# Designing a minibinder for a DUF3168 protein

The target is a DUF3168 domain-containing protein from Betaproteobacteria.

Target sequence: MSLFALVKASPACTALLGANPVRLFEFGTAPELQTLPYATYQELYVRPANVLEGAPSTDHVKYQIDLWSTTATEARALGKAIRRAIDSVGIVTFFQNTFDHEARLYRITLHYHQLERIEP

Starting binder: SKEIIEEVLREKGFDEEDVEQVAEMISHSLENRDEYPDWSDEEIILEVFLFHFVDDPDDLDEEDDYYYGLSKKLGMSPEDIKEVIRDIVKRLQ

The two are predicted to dock like this:
């Protein structure tokens, strides 16, 4: 199940990020006037777990996910919701809370590892 | 003001890098208290402490008191943490 599908399927996530649309954007594609909170994701790398010819293949995908909010409370709630949506499927290896001085926003950064089935 | 918050945090023995970051976040959050219509200043400040010091949500059990979680991270008693927060609020008045 993709990262987007996991987040969209989580009521705790959609309560914060919206449902139609879910405010989860590929890095660099978030609308300039986006509603807070929102999230971005970025594939840091993809390692093919190649198999023999004719068999489905699986990728190990590592994401950076950034969560942006106007309040510490909302940021913490979103971080918890995201973590719970993805922990059943993959592994979080890094989690950091910061205040972004230039944006004047609360930011949570996490690294998330998932195995994803490749469709040819 | 951020400077008053920094003074309280220094008096209570927080490291300088924490002083700067936490004071900025507290100042920012209190400037934007309209986003917290039913919250006391103490509750807003508590959330900043949780955000900064307890960044992994797995470090808090769902049944744990937030002050207990902070106590584990800070090495301060829950009562001392409450006193820091109250002193910030009082000194800002």
């Amino acid at each position: 199940m993709s990262l987007f599908a996991l987040v969209k399927a989580s009521p705790a996530c959609t309560a914060l990020l919206g449902a139609n649309p879910v405010r989860l954007f590929e890095f660099g594609t978030a609308p300039e006037l986006q509603t807070l909170p929102y999230a971005t994701y970025q594939e840091l790398y993809v390692r093919p777990a190649n198999v023999l010819e004719g068999a489905p293949s699986t990728d190990h995908v590592k994401y950076q996910i950034d969560l942006w909010s106007t309040t510490a409370t909302e940021a913490r709630a979103l971080g918890k919701a995201i973590r719970r949506a993805i922990d059943s499927v993959g592994i979080v290896t890094f989690f950091q809370n910061t205040f972004d001085h230039e944006a004047r926003l609360y930011r949570i950064t996490l690294h998330y590892h998932q195995l994803e089935r490749i469709e040819p | 003001s951020k400077e008053i918050i920094e003074e309280v945090l220094r008096e209570k023995g927080f490291d300088e890098e924490d002083v700067e970051q936490v004071a900025e976040m507290i100042s920012h959050s209190l400037e934007n208290r309209d986003e917290y219509p039913d919250w006391s200043d103490e509750e807003i400040i508590l959330e900043v402490f949780l955000f900064h010091f307890v960044d992994d949500p797995d470090d808090l059990d769902e049944e744990d008191d937030y002050y207990y979680g902070l106590s584990k991270k800070l090495g301060m008693s829950p009562e001392d943490i409450k006193e820091v927060i109250r002193d910030i609020v009082k000194r800002l008045q």

Every structure and outcome here is computed, and none has been confirmed by experiment.

## The binder's third helix

What happens if the binder's Phe51 changes to Asn? Its ring rests against the target's Ala72, Ala75, Arg76, Asn97, Thr98, Tyr106 and Ile108, with a backbone hydrogen bond to Asn97.

Prediction: The change is disfavored by the calculation, and no reliable binding pose emerges. A small polar amide probably cannot fill this largely nonpolar pocket.

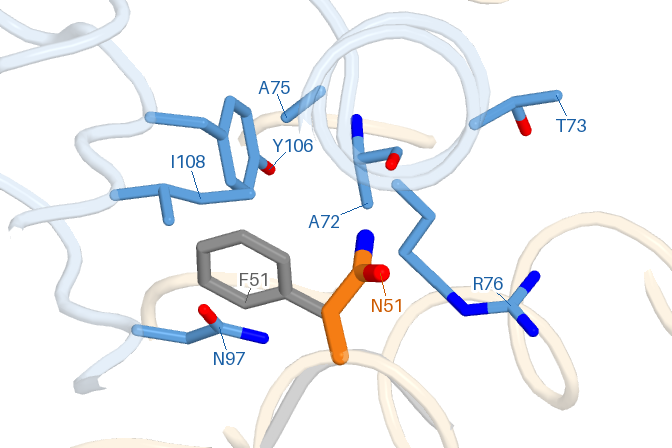
Phe51 to Asn, overlaid on the earlier pose near the target's Ala72, Arg76 and Tyr106, with the old side chain gray, the new one orange and target residues blue. Each close-up shows one of several predicted models, with close polar atoms joined by dashes; a bond that most other predictions lack is treated as absent in the text.

Can the same pocket take Phe51 to Met?

Prediction: The effect is negative, and the binder's placement is again uncertain. Met is hydrophobic but flexible, which suggests that the ring's shape matters as well as its greasiness.

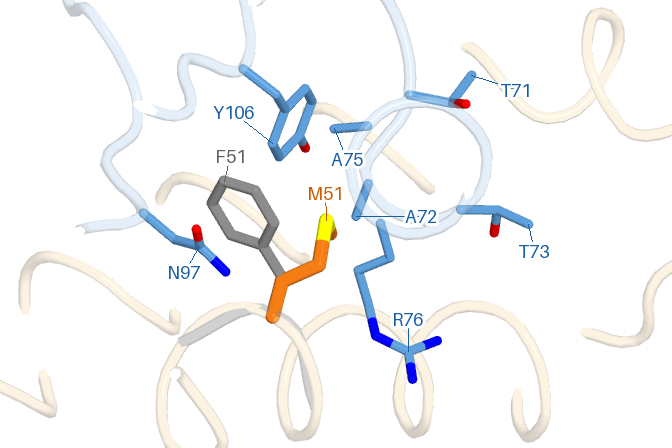
Phe51 to Met, overlaid on the earlier pose among the target's Ala72, Arg76 and Tyr106.

What about the binder's Leu50 to Lys? The leucine lies against the target's Arg76.

Prediction: This is expected to be harmful, leaving no convincing pose. A positive charge next to the arginine is a plausible cause.

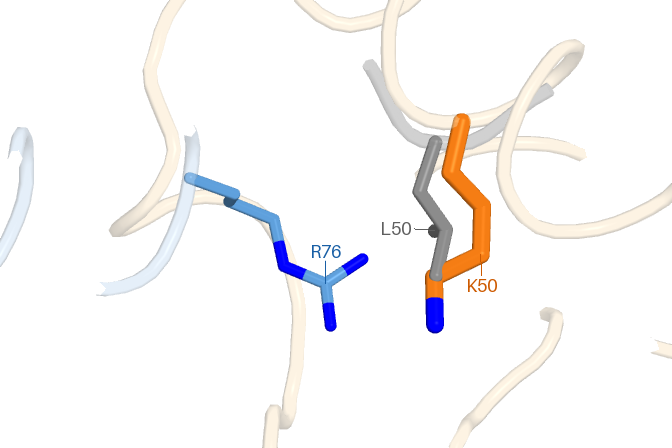
Leu50 to Lys beside the target's Arg76.

How does the binder fare with Phe51 to Leu and Asp55 to Thr together? Phe51 fills its pocket, while Asp55, in the following loop, touches the target's Asn97.

Prediction: The pair is deleterious, and the complex cannot be modelled with confidence. Losing the ring is the likely problem, though the two changes are not separated.

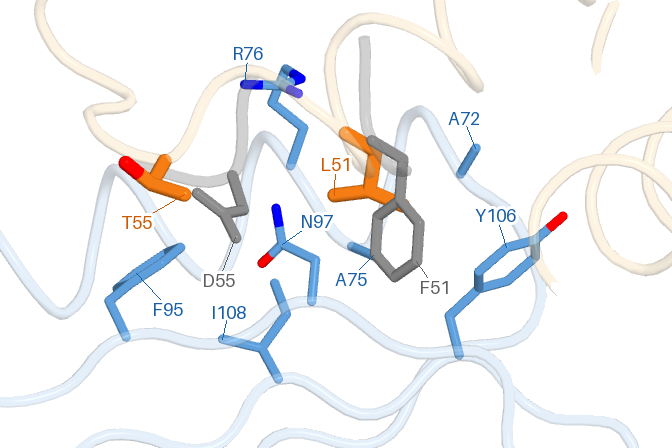
Phe51 to Leu and Asp55 to Thr near the target's Arg76, Asn97 and Tyr106.

## The binder's loops

Does it matter if the binder's Glu62, which forms a salt bridge with the target's Arg84, changes to Tyr?

Prediction: The change is neutral. Tyr62 finds no lasting contact, but the binder's Asp61 takes over Arg84, perhaps compensating. Salt bridges from the binder's Glu24 and Asp58 to the target's Arg104 and Arg83 also disappear. The starting design stays in place.

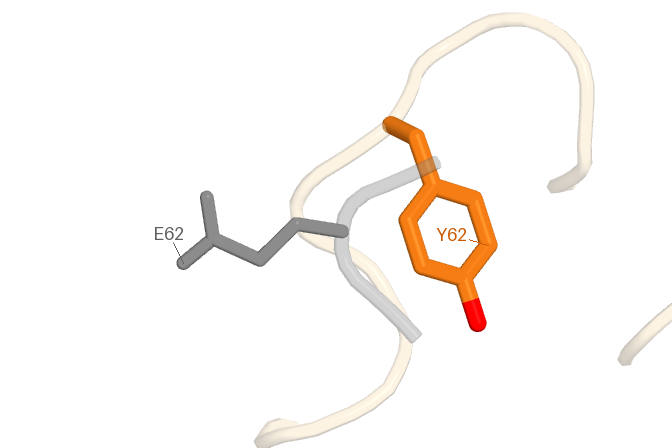
Glu62 to Tyr, with the old binder overlaid on the new pose and no target residue near enough to draw.

What comes of combining Tyr36 to Val with Asp55 to Pro? These binder residues touch the target's Thr71 and Asn97, respectively.

Prediction: The calculation favors this variant, which becomes the best design so far with both changes kept. Val36 has no consistent contact, and Pro55 still sits against Asn97. Proline may stiffen the loop, but the contacts do not explain the gain, and neither change can be credited alone.

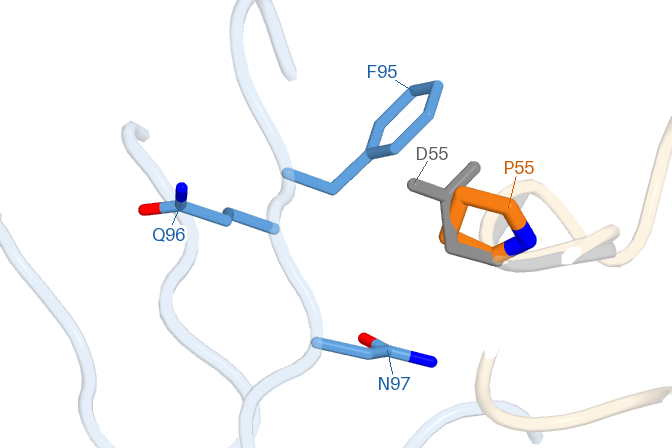
Asp55 to Pro beside the target's Phe95, Gln96 and Asn97.

## The binder's second helix

What does Glu35 to Met do? This binder glutamate only grazes the target's Thr70 and Thr71.

Prediction: It is harmless but brings no gain, so it is not kept. Met35 settles against both threonines, yet extra packing here apparently counts for little.

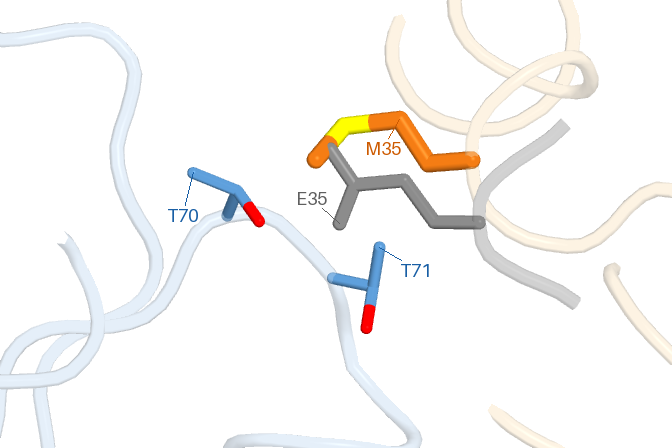
Glu35 to Met next to the target's Thr70 and Thr71.

And the binder's Met25 to Val? The methionine lies against the target's Phe99 and Tyr106, with a backbone hydrogen bond to the latter.

Prediction: The effect is strongly negative, with no dependable pose. Valine is short and branches close to the backbone, so it may fit these rings poorly and suit the helix less well.

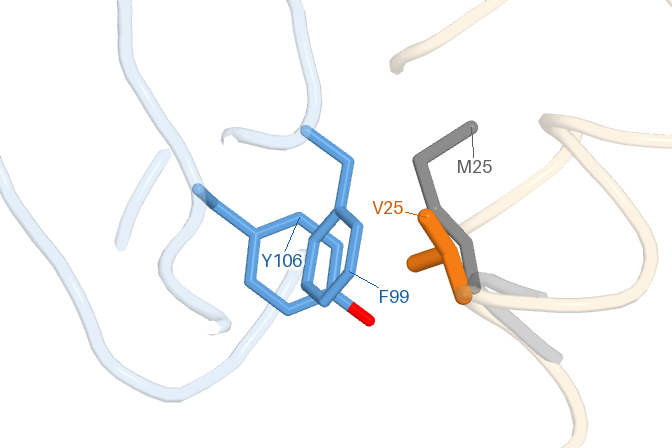
Met25 to Val, overlaid on the earlier pose by the target's Phe99 and Tyr106.

What if the binder's Glu35, at the fringe of the target's Thr70 and Thr71, changes to Lys?

Prediction: This is beneficial, and Lys35 joins the best design so far. It rests on Thr71, while the binder's Glu47 gains packing against the target's Arg76. Since Met also packed here without benefit, the positive charge may matter, perhaps by easing repulsion within this acidic binder.

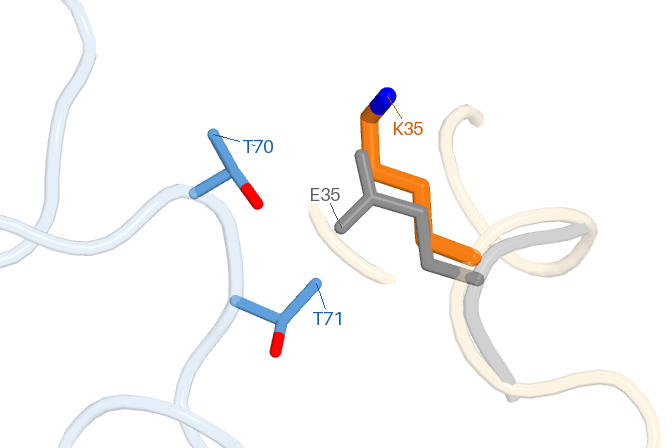
Glu35 to Lys next to the target's Thr70 and Thr71.

How does the binder's Ser29 to Asp play out? The serine hydrogen-bonds to the target's Tyr106.

Prediction: The calculation strongly favors it, and Asp29 is carried forward. It keeps that bond, adds another to the backbone of the target's Ala72, and packs against Thr71 and Tyr106. Ala72 begins a helix, where exposed backbone NH groups suit a carboxylate, which may explain the gain. The binder's His28 also leaves Tyr106 to hydrogen-bond with the target's Arg104 and Thr70 backbone.

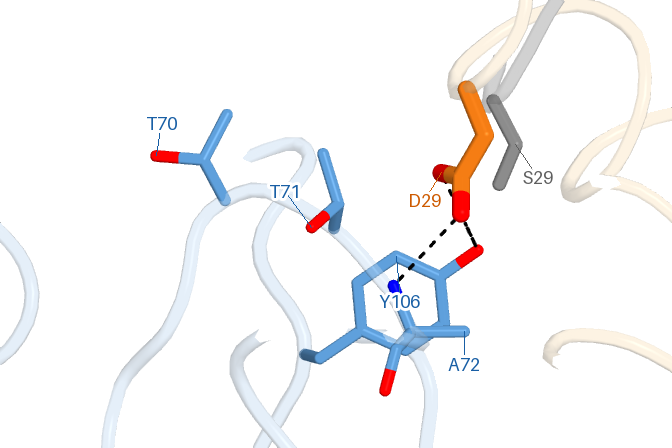
Ser29 to Asp among the target's Thr70, Thr71, Ala72 and Tyr106.

What follows from changing the binder's Asp29, now linking the target's Ala72 and Tyr106, to Leu?

Prediction: The result is severely deleterious, and the pose becomes uncertain. Leucine is similar in size, but its side chain cannot accept hydrogen bonds, probably leaving those polar partners unsatisfied.

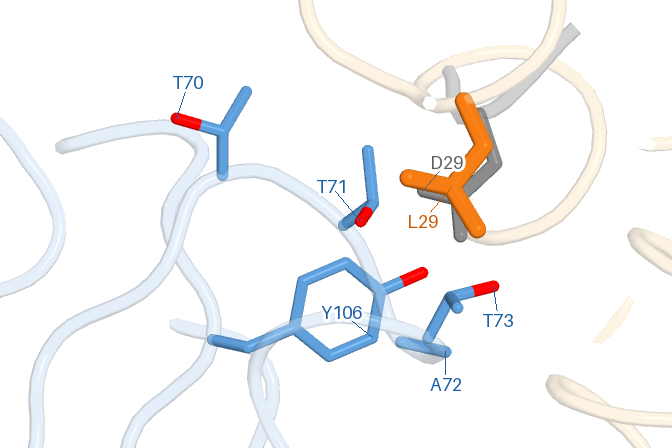
Asp29 to Leu, overlaid on the earlier pose near the target's Thr71, Ala72 and Tyr106.

## Where the binder's two helices meet the target

Is the binder's Phe51 to His a workable swap in the pocket between the target's Ala72 and Tyr106?

Prediction: It is very harmful. His51 keeps the contacts with the target's Ala72, Arg76, Asn97 and Tyr106 but loses Ala75, Thr98 and Ile108. The smaller, more polar ring seems to leave the pocket underfilled.

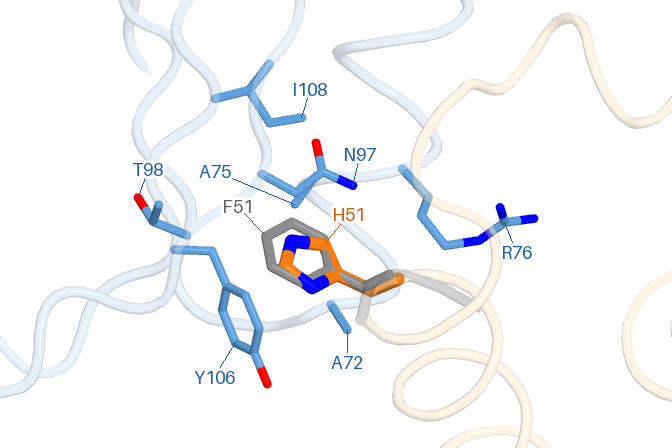
Phe51 to His among the target's Ala72, Ala75, Arg76, Tyr106 and Ile108.

What about the binder's Asp34 to Glu, at a position with no regular target contact?

Prediction: The effect is negligible, and Asp34 stays. Glu34 also remains clear of the target and carries the same charge.

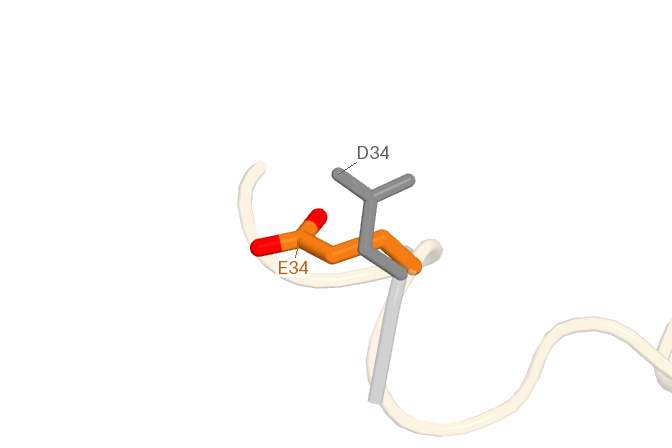
Asp34 to Glu, with no target residue close enough to show.

How do Glu47 to Ile and Val48 to Ile work together? The binder's Glu47 touches the target's Ala72 and Thr73 and forms a salt bridge with Arg76, while Val48 just brushes Ala72 and Tyr106.

Prediction: The pair is heavily disfavored. Ile47 keeps the packing but loses the salt bridge, and Ile48 remains marginal. The binder's His28 also loses its bond to the target's Thr70. The missing charge is a reasonable suspect, although Ile48 could contribute.

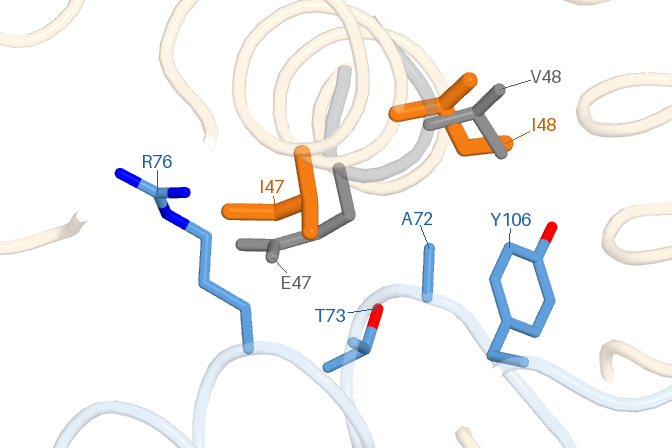
Glu47 to Ile and Val48 to Ile near the target's Ala72, Thr73, Arg76 and Tyr106.

What happens with the binder's Glu47 to Asp, which shortens the acid paired with the target's Arg76?

Prediction: The swap is neutral, and Glu47 remains. Asp47 preserves the salt bridge and packing and adds a hydrogen bond to the target's Thr73. Charge seems to matter more than length here.

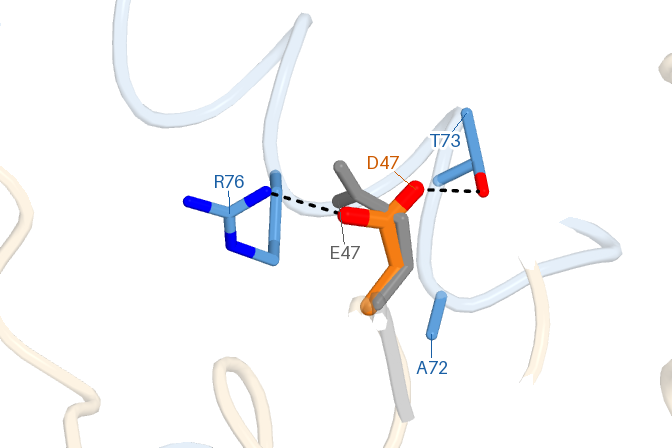
Glu47 to Asp beside the target's Ala72, Thr73 and Arg76.

What if the binder takes both Asp29 to Met and Phe51 to Gln? Asp29 hydrogen-bonds to the target's Ala72 and Tyr106, and Phe51 packs against both.

Prediction: The effect is sharply negative, and no trustworthy pose is found. A polar site receives a nonpolar residue and a greasy pocket a polar one, so either change could be responsible.

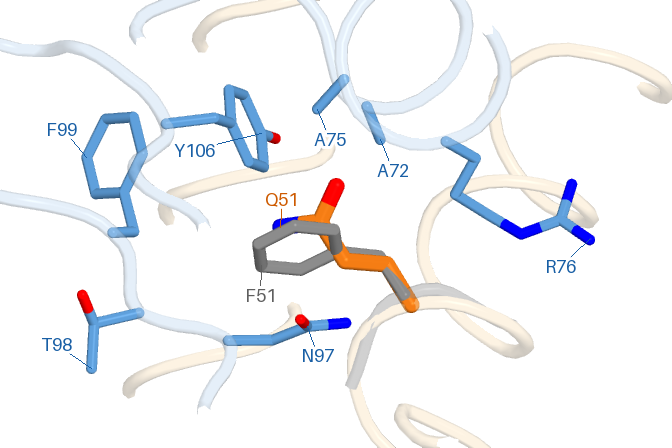
Phe51 to Gln, overlaid on the earlier pose among the target's Ala72, Arg76, Asn97 and Tyr106.

How does the binder's Leu50 to Arg fare where the leucine leans on the target's Arg76?

Prediction: It is harmful. Arg50 makes a backbone hydrogen bond with Arg76, but that target residue loses its salt bridge to the binder's Glu47 and its packing with Phe51. As with Lys, a positive neighbor probably unsettles it.

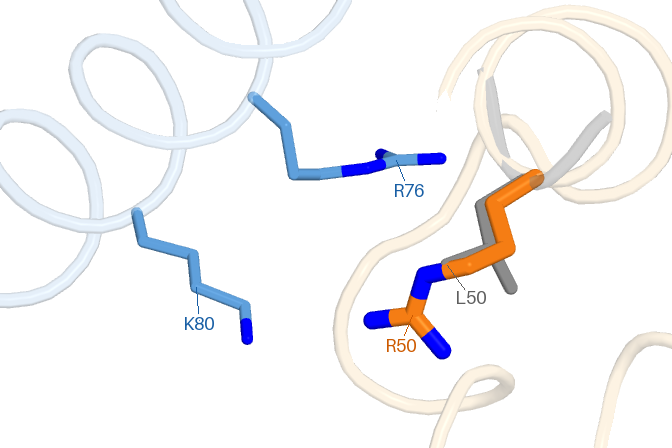
Leu50 to Arg near the target's Arg76 and Lys80.

What does the binder's Asp29 to Ala do to the site formed by the target's Thr71, Ala72 and Tyr106?

Prediction: The calculation strongly disfavors it and cannot place the binder reliably. Alanine is unlikely to clash, which points to the lost hydrogen bonds as the cause.

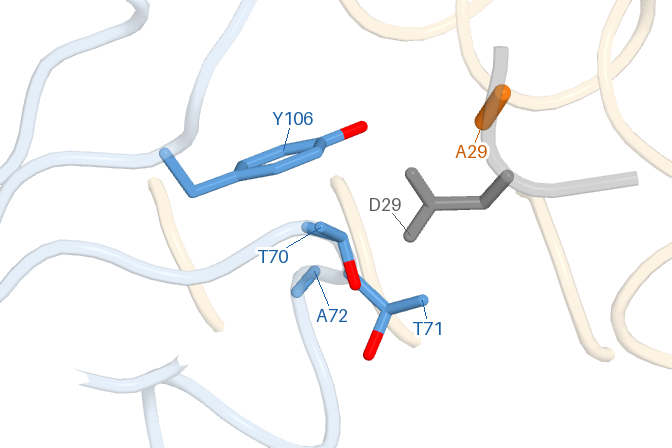
Asp29 to Ala near the target's Thr70, Thr71, Ala72 and Tyr106.

And what of the binder's Met25 to Ile, against the target's Phe99 and Tyr106?

Prediction: This is highly deleterious. Ile25 still touches both rings, but the backbone hydrogen bond to Tyr106 disappears, and the binder's His28 loses its bond to the target's Thr70. As with Val, branching near the backbone may disturb how the helix sits.

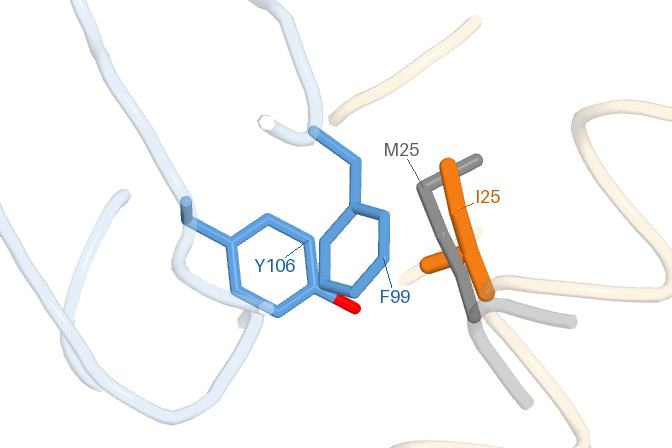
Met25 to Ile against the target's Phe99 and Tyr106.

## The whole interface

The best design overall carries Ser29 to Asp, Glu35 to Lys, Tyr36 to Val and Asp55 to Pro. The calculation favors it far above the start and models its interface with confidence.

Final binder: SKEIIEEVLREKGFDEEDVEQVAEMISHDLENRDKVPDWSDEEIILEVFLFHFVPDPDDLDEEDDYYYGLSKKLGMSPEDIKEVIRDIVKRLQ

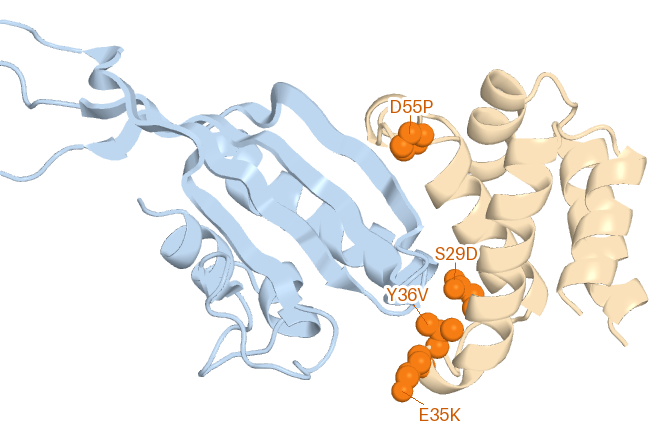
The final complex, with the target pale blue, the binder pale orange and the changed side chains as orange spheres.

The predictions favor a binder with Phe51 filling the pocket lined by the target's Ala72, Ala75, Arg76, Tyr106 and Ile108. On the neighboring helix, they favor unbranched Met25 against the target's Phe99 and Tyr106, and Asp29 hydrogen-bonding to Tyr106 and the Ala72 backbone. The target's Arg76 appears best served by an acid, Glu or Asp, at binder position 47 and nonpolar Leu at 50.

At the binder's edges, Lys35 is favored, as are Val36 and Pro55 as a pair, while positions 34 and 62 tolerate the swaps tried. The calculations argue against smaller, more flexible or more polar replacements at 51, Val or Ile at 25, nonpolar side chains at 29 and a positive charge at 50.